# Reading a nanobody interface on a HicB-like antitoxin, substitution by substitution

The target is a HicB-like antitoxin of toxin-antitoxin system domain-containing protein, from the unclassified Parcubacteria group.

Target sequence, numbered from its first residue: MTRNIKVNKKIKMEVETLYGTFQVILEPEPDMGGYMVTVPKRPDVISWGKTQAHARRMAKEAIECSVEGEMLITFEKEGIVTIKKQRLSLA

Starting nanobody, numbered sequentially along the chain: EVQLVESGGGLVQTGDSLRLSCAASGSNYPPLLMAWFRQAPGKQRELVARVDNEGDTDYADFAKVRFTISRDTAKQTVYLQMSSLRPEDTAVYYCAVLYLPFKYWGQGTQVTVSS

Backbone model:
């Protein structure tokens, strides 16, 4: 029996966060290994994990960081809080 | 724009050692992953070794004993220490990095191992 079709290896899952449940797409990185993480409802969220479990955890953290950042910017604009900014390293 | 510069290749004899270096520039942040690949004539490019930003490494089976990958995050540089080189290690060695979500490749450095 012959398989004639290559299938996209995207993995769709739901990730529970403090701010709701989000659909997340994991896509194997063909050269470097692991899984690239994207979130359709939040295009600014991009992450990576060495395993599916690690990628799921990274997705949750990235989504929560994105939501919290958006909330803090809104609060600062309305004068509710003052955000202490500094340059961040991605290490 | 992210650029990668490999160095350290050359012509050596069976049994020799070489150290390859790859410096990343064009970003103030360290890449998530740095890796070495190789491609011999007529063959597909294959992973040699990978190191992440926590220092965890992964090696192809052929490289586990003879090669060591390391990185210097402050210099944004990855190294490949190659020992006990054999003629079958002859290839162009490429540096690659992952700066989410983009992957970047160097131009390659030739390693030739003679008998």
């Amino acid at each position: 029996m012959t398989r004639n079709i290559k299938v996209n290896k995207k993995i769709k899952m739901e990730v529970e966060t403090l701010y709701g449940t989000f659909q997340v797409i994991l896509e194997p990185e063909p050269d470097m290994g692991g899984y690239m993480v994207t979130v359709p409802k939040r295009p600014d969220v991009i992450s990576w994990g060495k395993t599916q479990a690690h990628a799921r955890r990274m997705a949750k953290e990235a989504i929560e960081c994105s939501v919290e950042g958006e909330m803090l910017i809104t609060f600062e604009k309305e004068g509710i809080v003052t955000i202490k900014k500094q340059r961040l390293s991605l290490a | 724009e992210v650029q990668l510069v490999e160095s350290g290749g050359g012509l050596v004899q069976t049994g020799d050692s070489l150290r390859l270096s790859c410096a990343a520039s064009g970003s103030n942040y360290p890449p998530l992953l740095m890796a070495w690949f190789r491609q011999a004539p007529g063959k597909q490019r294959e992973l040699v070794a990978r190191v992440d930003n926590e220092g965890d490494t992964d090696y192809a089976d052929f490289a586990k004993v003879r090669f060591t990958i390391s990185r210097d995050t402050a210099k944004q540089t990855v190294y490949l220490q190659m020992s006990s080189l054999r003629p079958e290690d002859t290839a162009v060695y490429y540096c690659a990095v992952l700066y989410l979500p983009f992957k970047y490749w160097g131009q390659g450095t030739q390693v030739t191992v003679s008998s």

Every structure here, and every gain, loss or neutral result, is a computational estimate rather than a measurement.

## CDR3 position 100 and the target's strands

The first variant changes one CDR3 residue of the starting nanobody, L100Q. Engineered into the current lead, this substitution is predicted to preserve binding. L100 of the binder rests against M36 and S47, both on strands of the target. Q100 still touches M36, moves from S47 to I46, and gains a hydrogen bond to the backbone of the target's V37. The new polar contact may roughly offset the loss of a greasy side chain. The starting nanobody remains the lead.

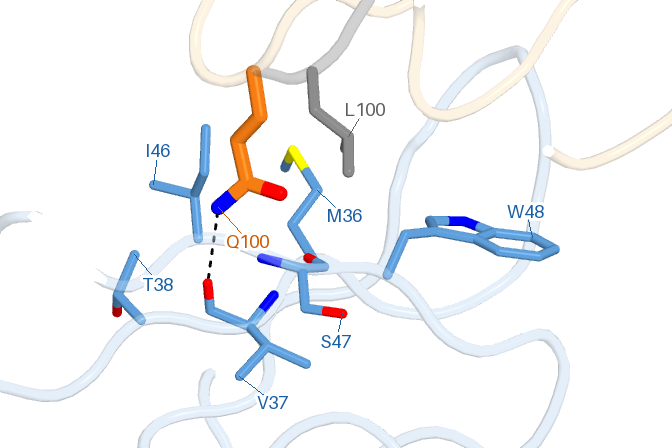
Close-up of L100Q, with the old side chain in gray, the new one in orange and target residues, including M36, V37 and I46, in blue. Each close-up shows one of several predicted models, with close polar atoms joined by dashes; the discussion ignores those that don't recur across predictions.

The next variant pairs L33W, in CDR1, with L100Y, in CDR3. When both are applied, contact with the target should weaken greatly. In the lead, L33 sits against the target's M32 and W48, while L100 covers M36 and S47. The model cannot place either new side chain reliably, so there are no new contacts to interpret. Two bulky aromatic rings may simply be too large for these spots, but the pair was changed together and the blame cannot be divided. The lead is unchanged.

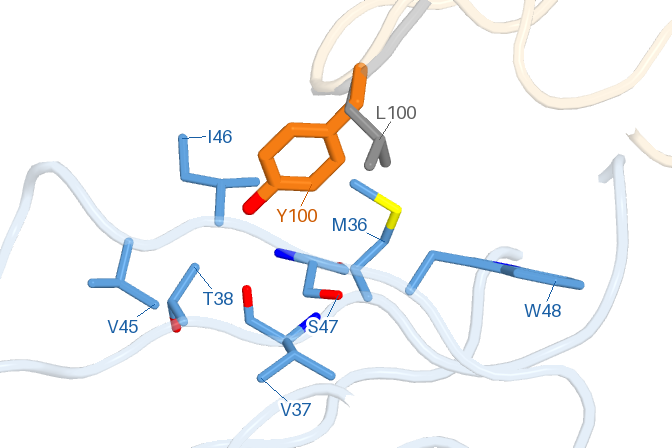
Close-up of L100Y, laid onto the earlier design's pose, near target residues M36, I46, S47 and W48.

Position 100 comes up again with L100G, which removes the side chain altogether. The binder bearing L100G is predicted to engage the target more tightly than the current lead does. G100 has only slight contact with M36 and I46, yet its neighbors gain: the binder's L32 reaches I46, D52 meets W48, and E54 forms a hydrogen bond to H54 on a target helix. One contact, between the binder's A35 and M32, disappears. A plausible reading is that a smaller residue here lets the surrounding loops settle closer. L100G is carried forward, and this variant becomes the current lead.

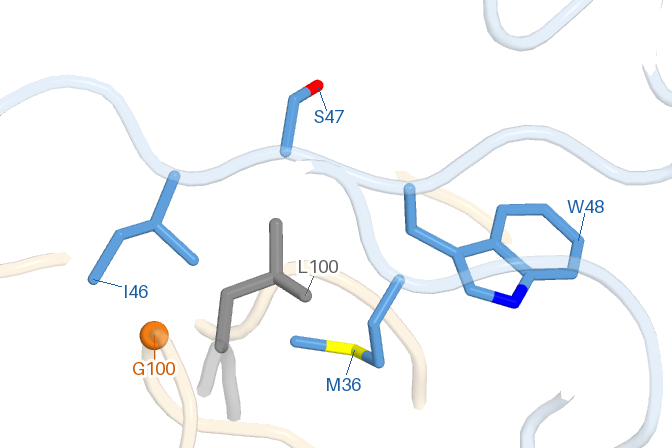
Close-up of L100G, with target residues M36, I46, S47 and W48.

## CDR1 position 33 and the charged contacts

In CDR1, L33F exchanges a branched aliphatic side chain for an aromatic ring. What L33F does to binding, by the prediction, is weaken it by a wide margin. L33 lies against M32, in a target loop, and W48, on a strand. Phenylalanine is also hydrophobic, so lost greasiness is an unlikely explanation; the larger, flat ring may not fit the space that leucine fills. The new side chain has no dependable placement, which keeps this an inference. L33 stays.

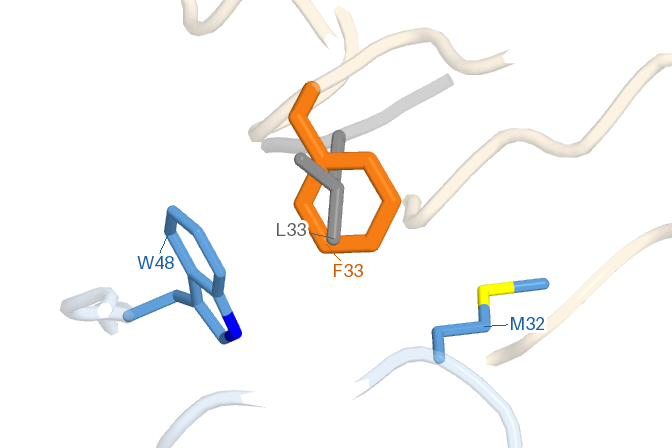
Close-up of L33F, with target residues M32 and W48.

Two charged binder residues change in the next variant: D56Y in CDR2 and K103L in CDR3. Engineered into the current lead, the pair is predicted to loosen binding severely. Beforehand, D56 forms a salt bridge with the target's K50, and K103 forms salt bridges with E29 and D31 while also touching M32. Neither replacement carries a charge, so both sets of ionic contacts are probably forfeited, although the model gives no reliable position for either residue. How much each substitution contributes remains unknown. Both original residues are kept.

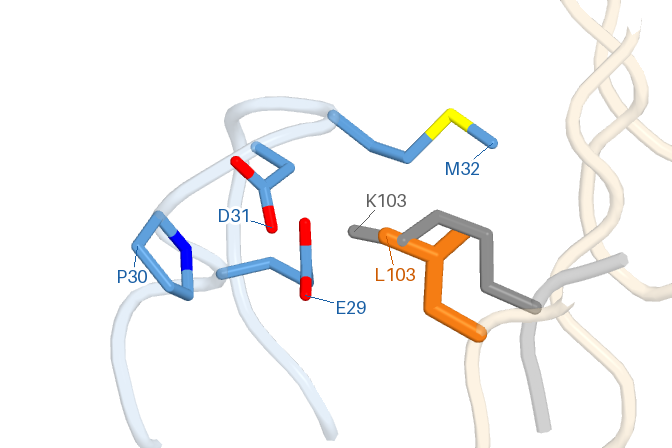
Close-up of K103L, with target residues E29, P30, D31 and M32.

## CDR3 position 98 and the CDR2 loop

L98W enlarges a CDR3 leucine that touches the target's M36 and W48. When L98W is applied, contact with the target should weaken greatly. W98 does find partners: it forms a hydrogen bond to E29 and lies against E29, M32 and M36. But it gives up W48, and contacts elsewhere vanish too, namely the binder's L32 with I46, E54 with H54, and K103 with M32. Tryptophan's size may displace the surroundings, so that its own new contacts do not repay the cost. The lead keeps L98.

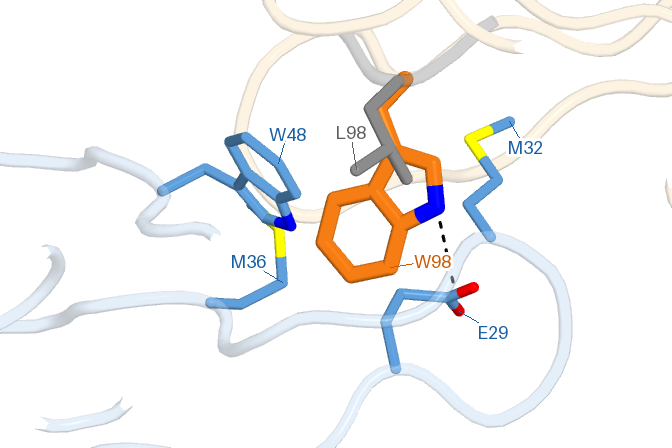
Close-up of L98W, with target residues E29, M32, M36 and W48.

The next variant makes two CDR2 substitutions, D52K and D56Y. The binder bearing them is predicted to engage the target less tightly than the current lead does. K52 keeps the contact that D52 has with W48 and adds M58, on a target helix. Y56 touches H54 but no longer has the salt bridge to K50, and the binder's E54 loses its hydrogen bond to H54. Swapping away two acids near a basic target residue may cost more than the added surface returns, though the two effects are not separated. The lead stands.

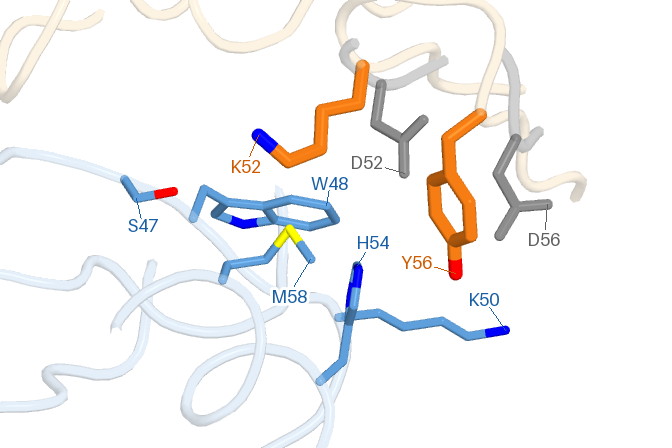
Close-up of D52K and D56Y, with target residues S47, W48, K50, H54 and M58.

L98G takes position 98 in the opposite direction from tryptophan, leaving no side chain. What L98G does to binding, by the prediction, is weaken it by a wide margin. The leucine's contacts with the target's M36 and W48 have nothing to replace them, and the variant's pose is not dependable. Glycine helps at position 100, but here the missing hydrophobic side chain is a likely cause of the loss. L98 remains in the lead.

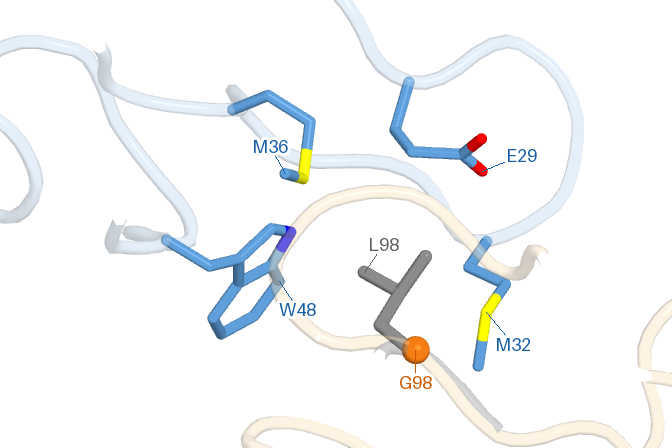
Close-up of L98G, laid onto the earlier design's pose, with target residues E29, M32, M36 and W48.

N53I, in CDR2, and F102G, in CDR3, come as a pair at positions with no steady contact with the target. Engineered into the current lead, they are predicted to tighten binding. I53 just grazes M58 on a target helix, G102 touches nothing, and the binder's P101 even loses its contact with I46. The contacts do not explain the improvement, and neither substitution can claim it alone. Both are carried forward, and the new lead has G100, I53 and G102.

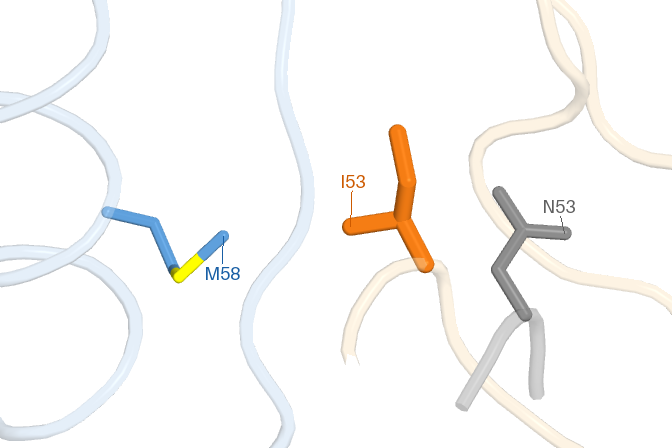
Close-up of N53I, with target residue M58.

## Leucines 33 and 98 and their CDR3 neighbor

L33Y places an aromatic ring with a hydroxyl group at CDR1 position 33. When L33Y is applied, contact with the target should weaken greatly. The leucine it replaces touches the target's M32 and W48; the tyrosine cannot be placed reliably. As with phenylalanine, the ring's size is a reasonable suspect, and the added polar group brings no evident rescue. The lead keeps L33.

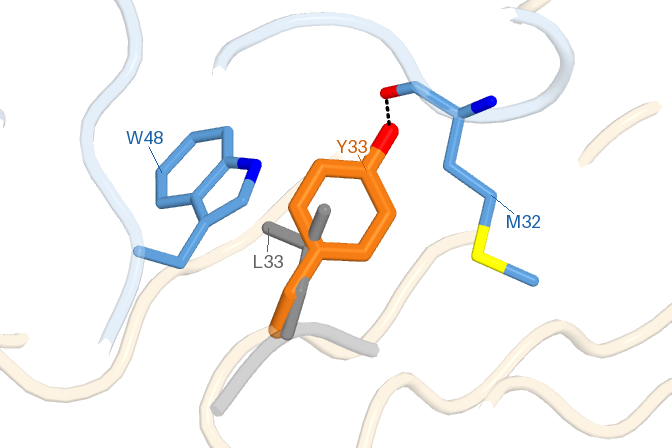
Close-up of L33Y, with target residues M32 and W48.

L33K tests a long, positively charged side chain at the same position. The binder bearing L33K is predicted to engage the target far less tightly than the current lead does. Lysine has no settled position in the model, so no replacement contacts can be named. Placing a charge beside the hydrophobic side chains of M32 and W48 is probably unfavorable. L33 is retained again.

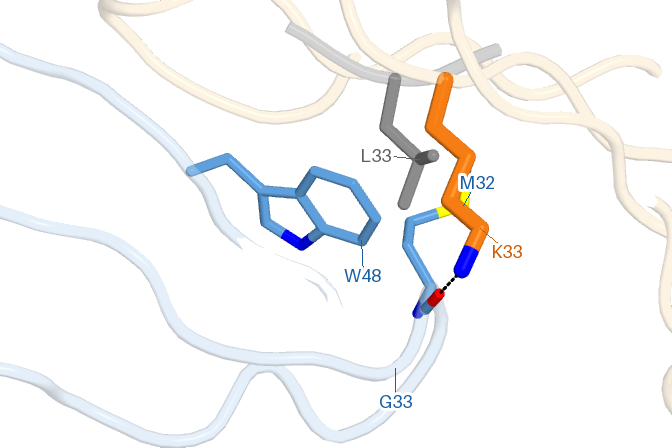
Close-up of L33K, with target residues M32, G33 and W48.

L98W returns, now in a lead that also carries I53 and G102. What L98W does to binding, by the prediction, is weaken it, plainly but less drastically than before. W98 touches E29 and M32 of the target while giving up M36 and W48. The binder's A35 gains M32, but L32 loses W48 and A96 loses M32. Once again tryptophan reaches other residues without keeping leucine's contact with W48, which suggests a poor match in size. The lead does not change.

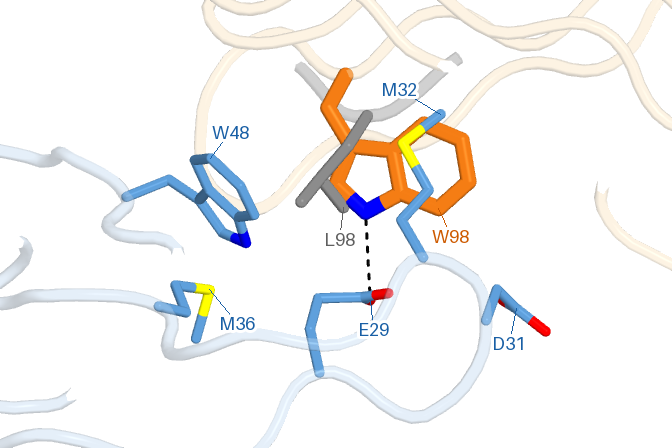
Close-up of L98W, with target residues E29, D31, M32, M36 and W48.

Beside it in CDR3, Y99Q replaces an aromatic residue that has no steady contact with the target. Engineered into the current lead, Y99Q is predicted to tighten binding. Q99 makes no steady contact either. Around it, the binder's L98 gains M32 and P101 regains I46, while K103 loses M32. The benefit may come indirectly, through these neighbors, but the contacts alone do not settle it. Y99Q is carried forward, joining G100, I53 and G102 in the lead.

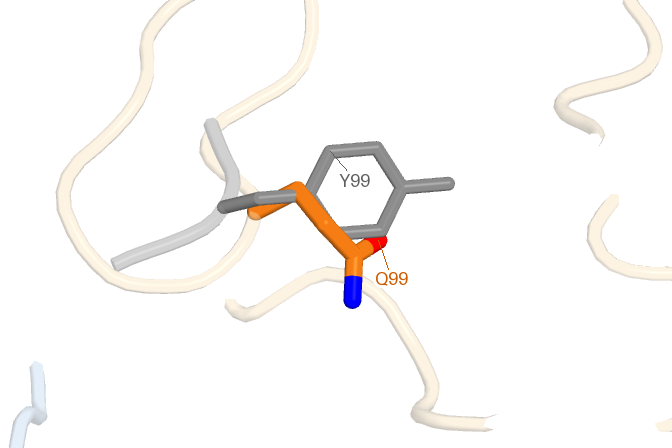
Close-up of Y99Q, with no target residue near enough to be drawn.

L98P keeps position 98 nonpolar but replaces leucine with a compact, rigid ring. When L98P is applied, contact with the target should weaken greatly. In this lead, L98 touches four target residues, E29, M32, M36 and W48, and the model offers no reliable placement for proline. Proline is smaller and less flexible than leucine, so it may be unable to cover the same surface. The lead keeps L98.

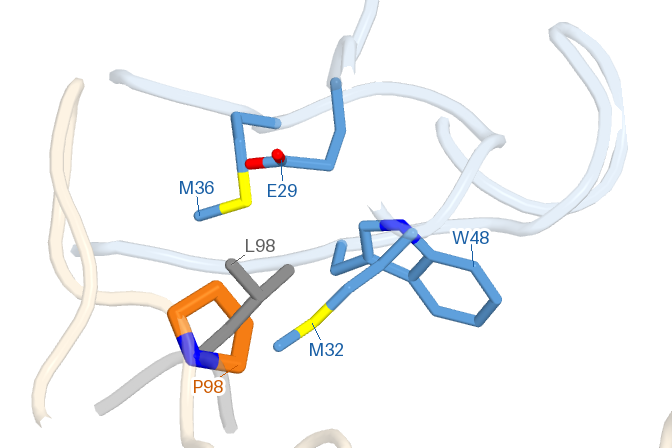
Close-up of L98P, with target residues E29, M32, M36 and W48.

## The interface margins and CDR2 position 50

Y29G, in CDR1, and P101K, in CDR3, are made together. The binder bearing both is predicted to engage the target about as tightly as the current lead does. Neither Y29 nor G29 has a steady target contact. K101 maintains P101's contact with the target's I46, perhaps through the hydrocarbon part of lysine's side chain. Small exchanges around M32 accompany the change: the binder's A35 and K103 gain it, and A96 loses it. The lead is left as it was.

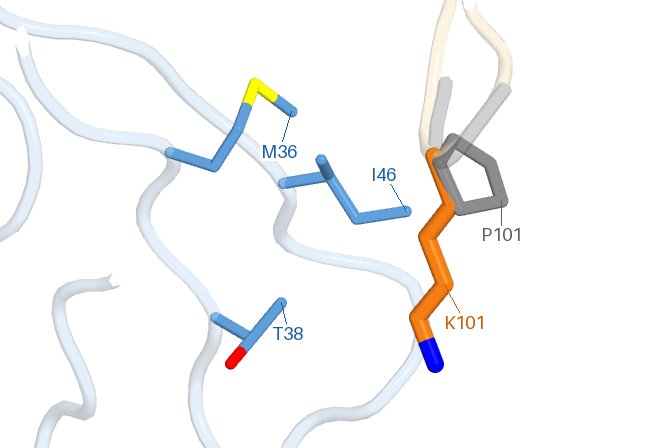
Close-up of P101K, with target residues M36, T38 and I46.

R50L, in CDR2, joins G100V, in CDR3. What the pair does to binding, by the prediction, is weaken it by a wide margin. R50 forms a hydrogen bond to the backbone of the target's M32 and lies against W48; L50 only skims M32. V100 does touch I46. Meanwhile two salt bridges disappear, from the binder's R45 to D31 and from D56 to K50. Leucine cannot replace arginine's polar and charged interactions, a likely part of the loss, but the valine's share is unresolved. R50 and G100 stay.

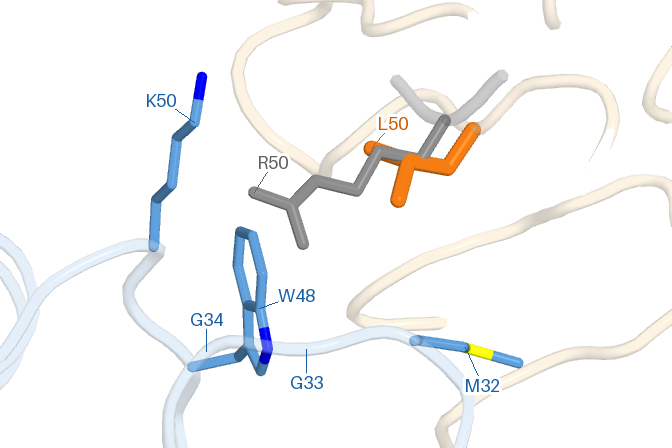
Close-up of R50L, with target residues M32, G33, G34, W48 and K50.

The next variant combines N28S, in CDR1, with P101K. Engineered into the current lead, the pair is predicted to preserve binding. Position 28 has no steady target contact before or after, and K101 again keeps I46. The salt bridge between the binder's R45 and the target's D31 is lost without a clear penalty, so that contact may contribute little by itself. The lead holds.

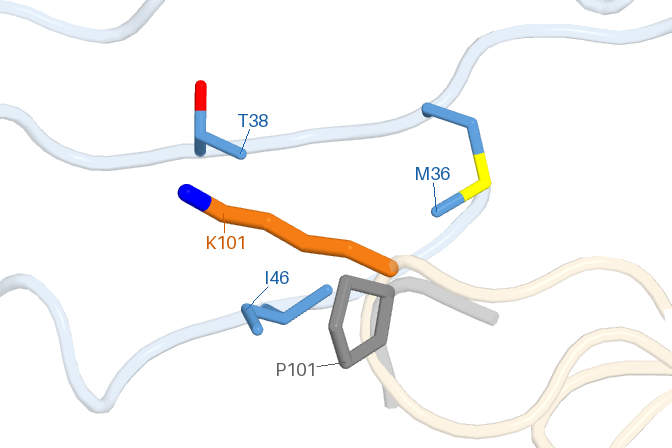
Close-up of P101K, with target residues M36, T38 and I46.

Y29G is then tried alone. When it is applied, contact with the target should persist essentially unchanged. Neither residue touches the target steadily, and no other contact changes, so this CDR1 side chain probably matters little to the interface. The lead keeps Y29.

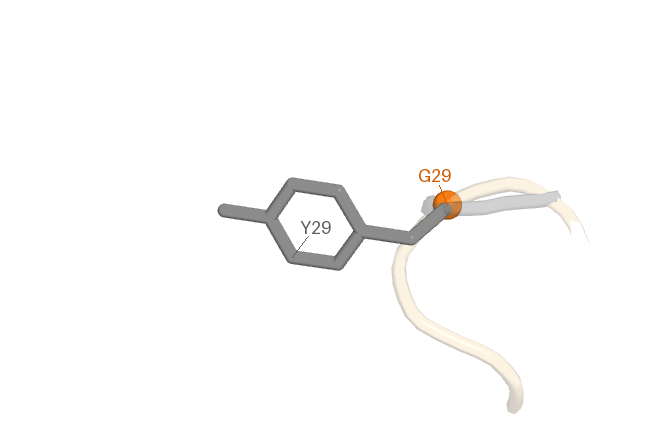
Close-up of Y29G, with no target residue near enough to be drawn.

T57P alters a CDR2 residue that has no steady target contact. The binder bearing T57P is predicted to engage the target about as tightly as the current lead does. P57 adds no contact of its own. A35 and K103 of the binder gain M32, while A96 loses it and R45 loses its salt bridge to D31; these changes may roughly cancel. T57 is kept.

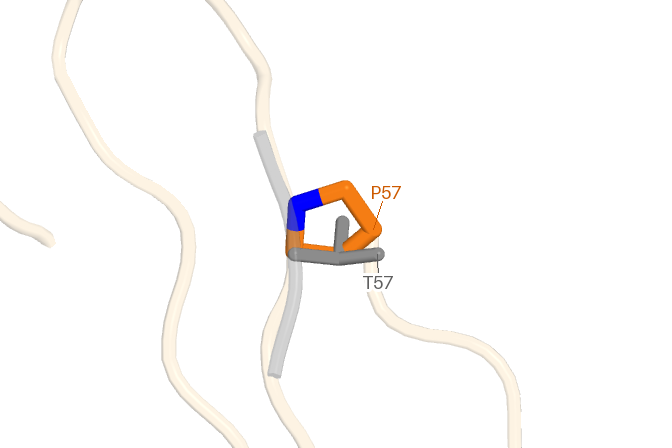
Close-up of T57P, with no target residue near enough to be drawn.

The overall best is therefore the lead carrying N53I, Y99Q, L100G and F102G, predicted to bind far better than the starting nanobody. Its modelled interface earns moderate confidence.

Final nanobody, numbered the same way: EVQLVESGGGLVQTGDSLRLSCAASGSNYPPLLMAWFRQAPGKQRELVARVDIEGDTDYADFAKVRFTISRDTAKQTVYLQMSSLRPEDTAVYYCAVLQGPGKYWGQGTQVTVSS

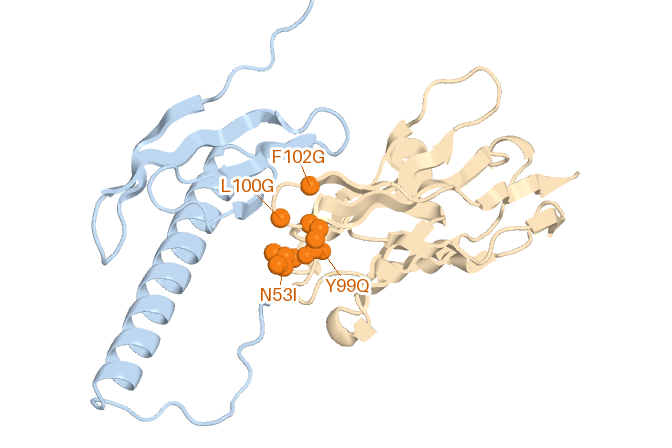
The whole final complex, with the target in pale blue, the binder in pale orange and the side chains that differ from the start as orange spheres.

## What this target wants from a binder

The predictions favor a hydrophobic center with charged partners around it. At binder positions 33 and 98, they favor leucine, set against the target's M32 and W48, with L98 also reaching M36. Aromatic rings and lysine are disfavored at 33, as are tryptophan, glycine and proline at 98. Both positions seem to need a greasy side chain of a particular size and shape, so simply adding bulk is a poor strategy.

Position 100 favors glycine. Glutamine merely matches the original leucine, while tyrosine and valine appear only in losing pairs, so their individual effects remain open.

Around this center, charge should complement the target. An acid at position 56 suits K50, a base at 103 suits E29 and D31, and arginine at 50 suits the backbone of M32 and the face of W48. Replacing these residues is best avoided, though each was changed only alongside another, so the cost of any single loss is uncertain.

Positions 29 and 57 tolerate the substitutions tried, and 101 appears to accept lysine. Positions away from direct contact still deserve attention: Y99Q helps on its own, and N53I with F102G helps as a pair, for reasons the contacts leave unclear. Whether any of these designs truly binds remains to be tested.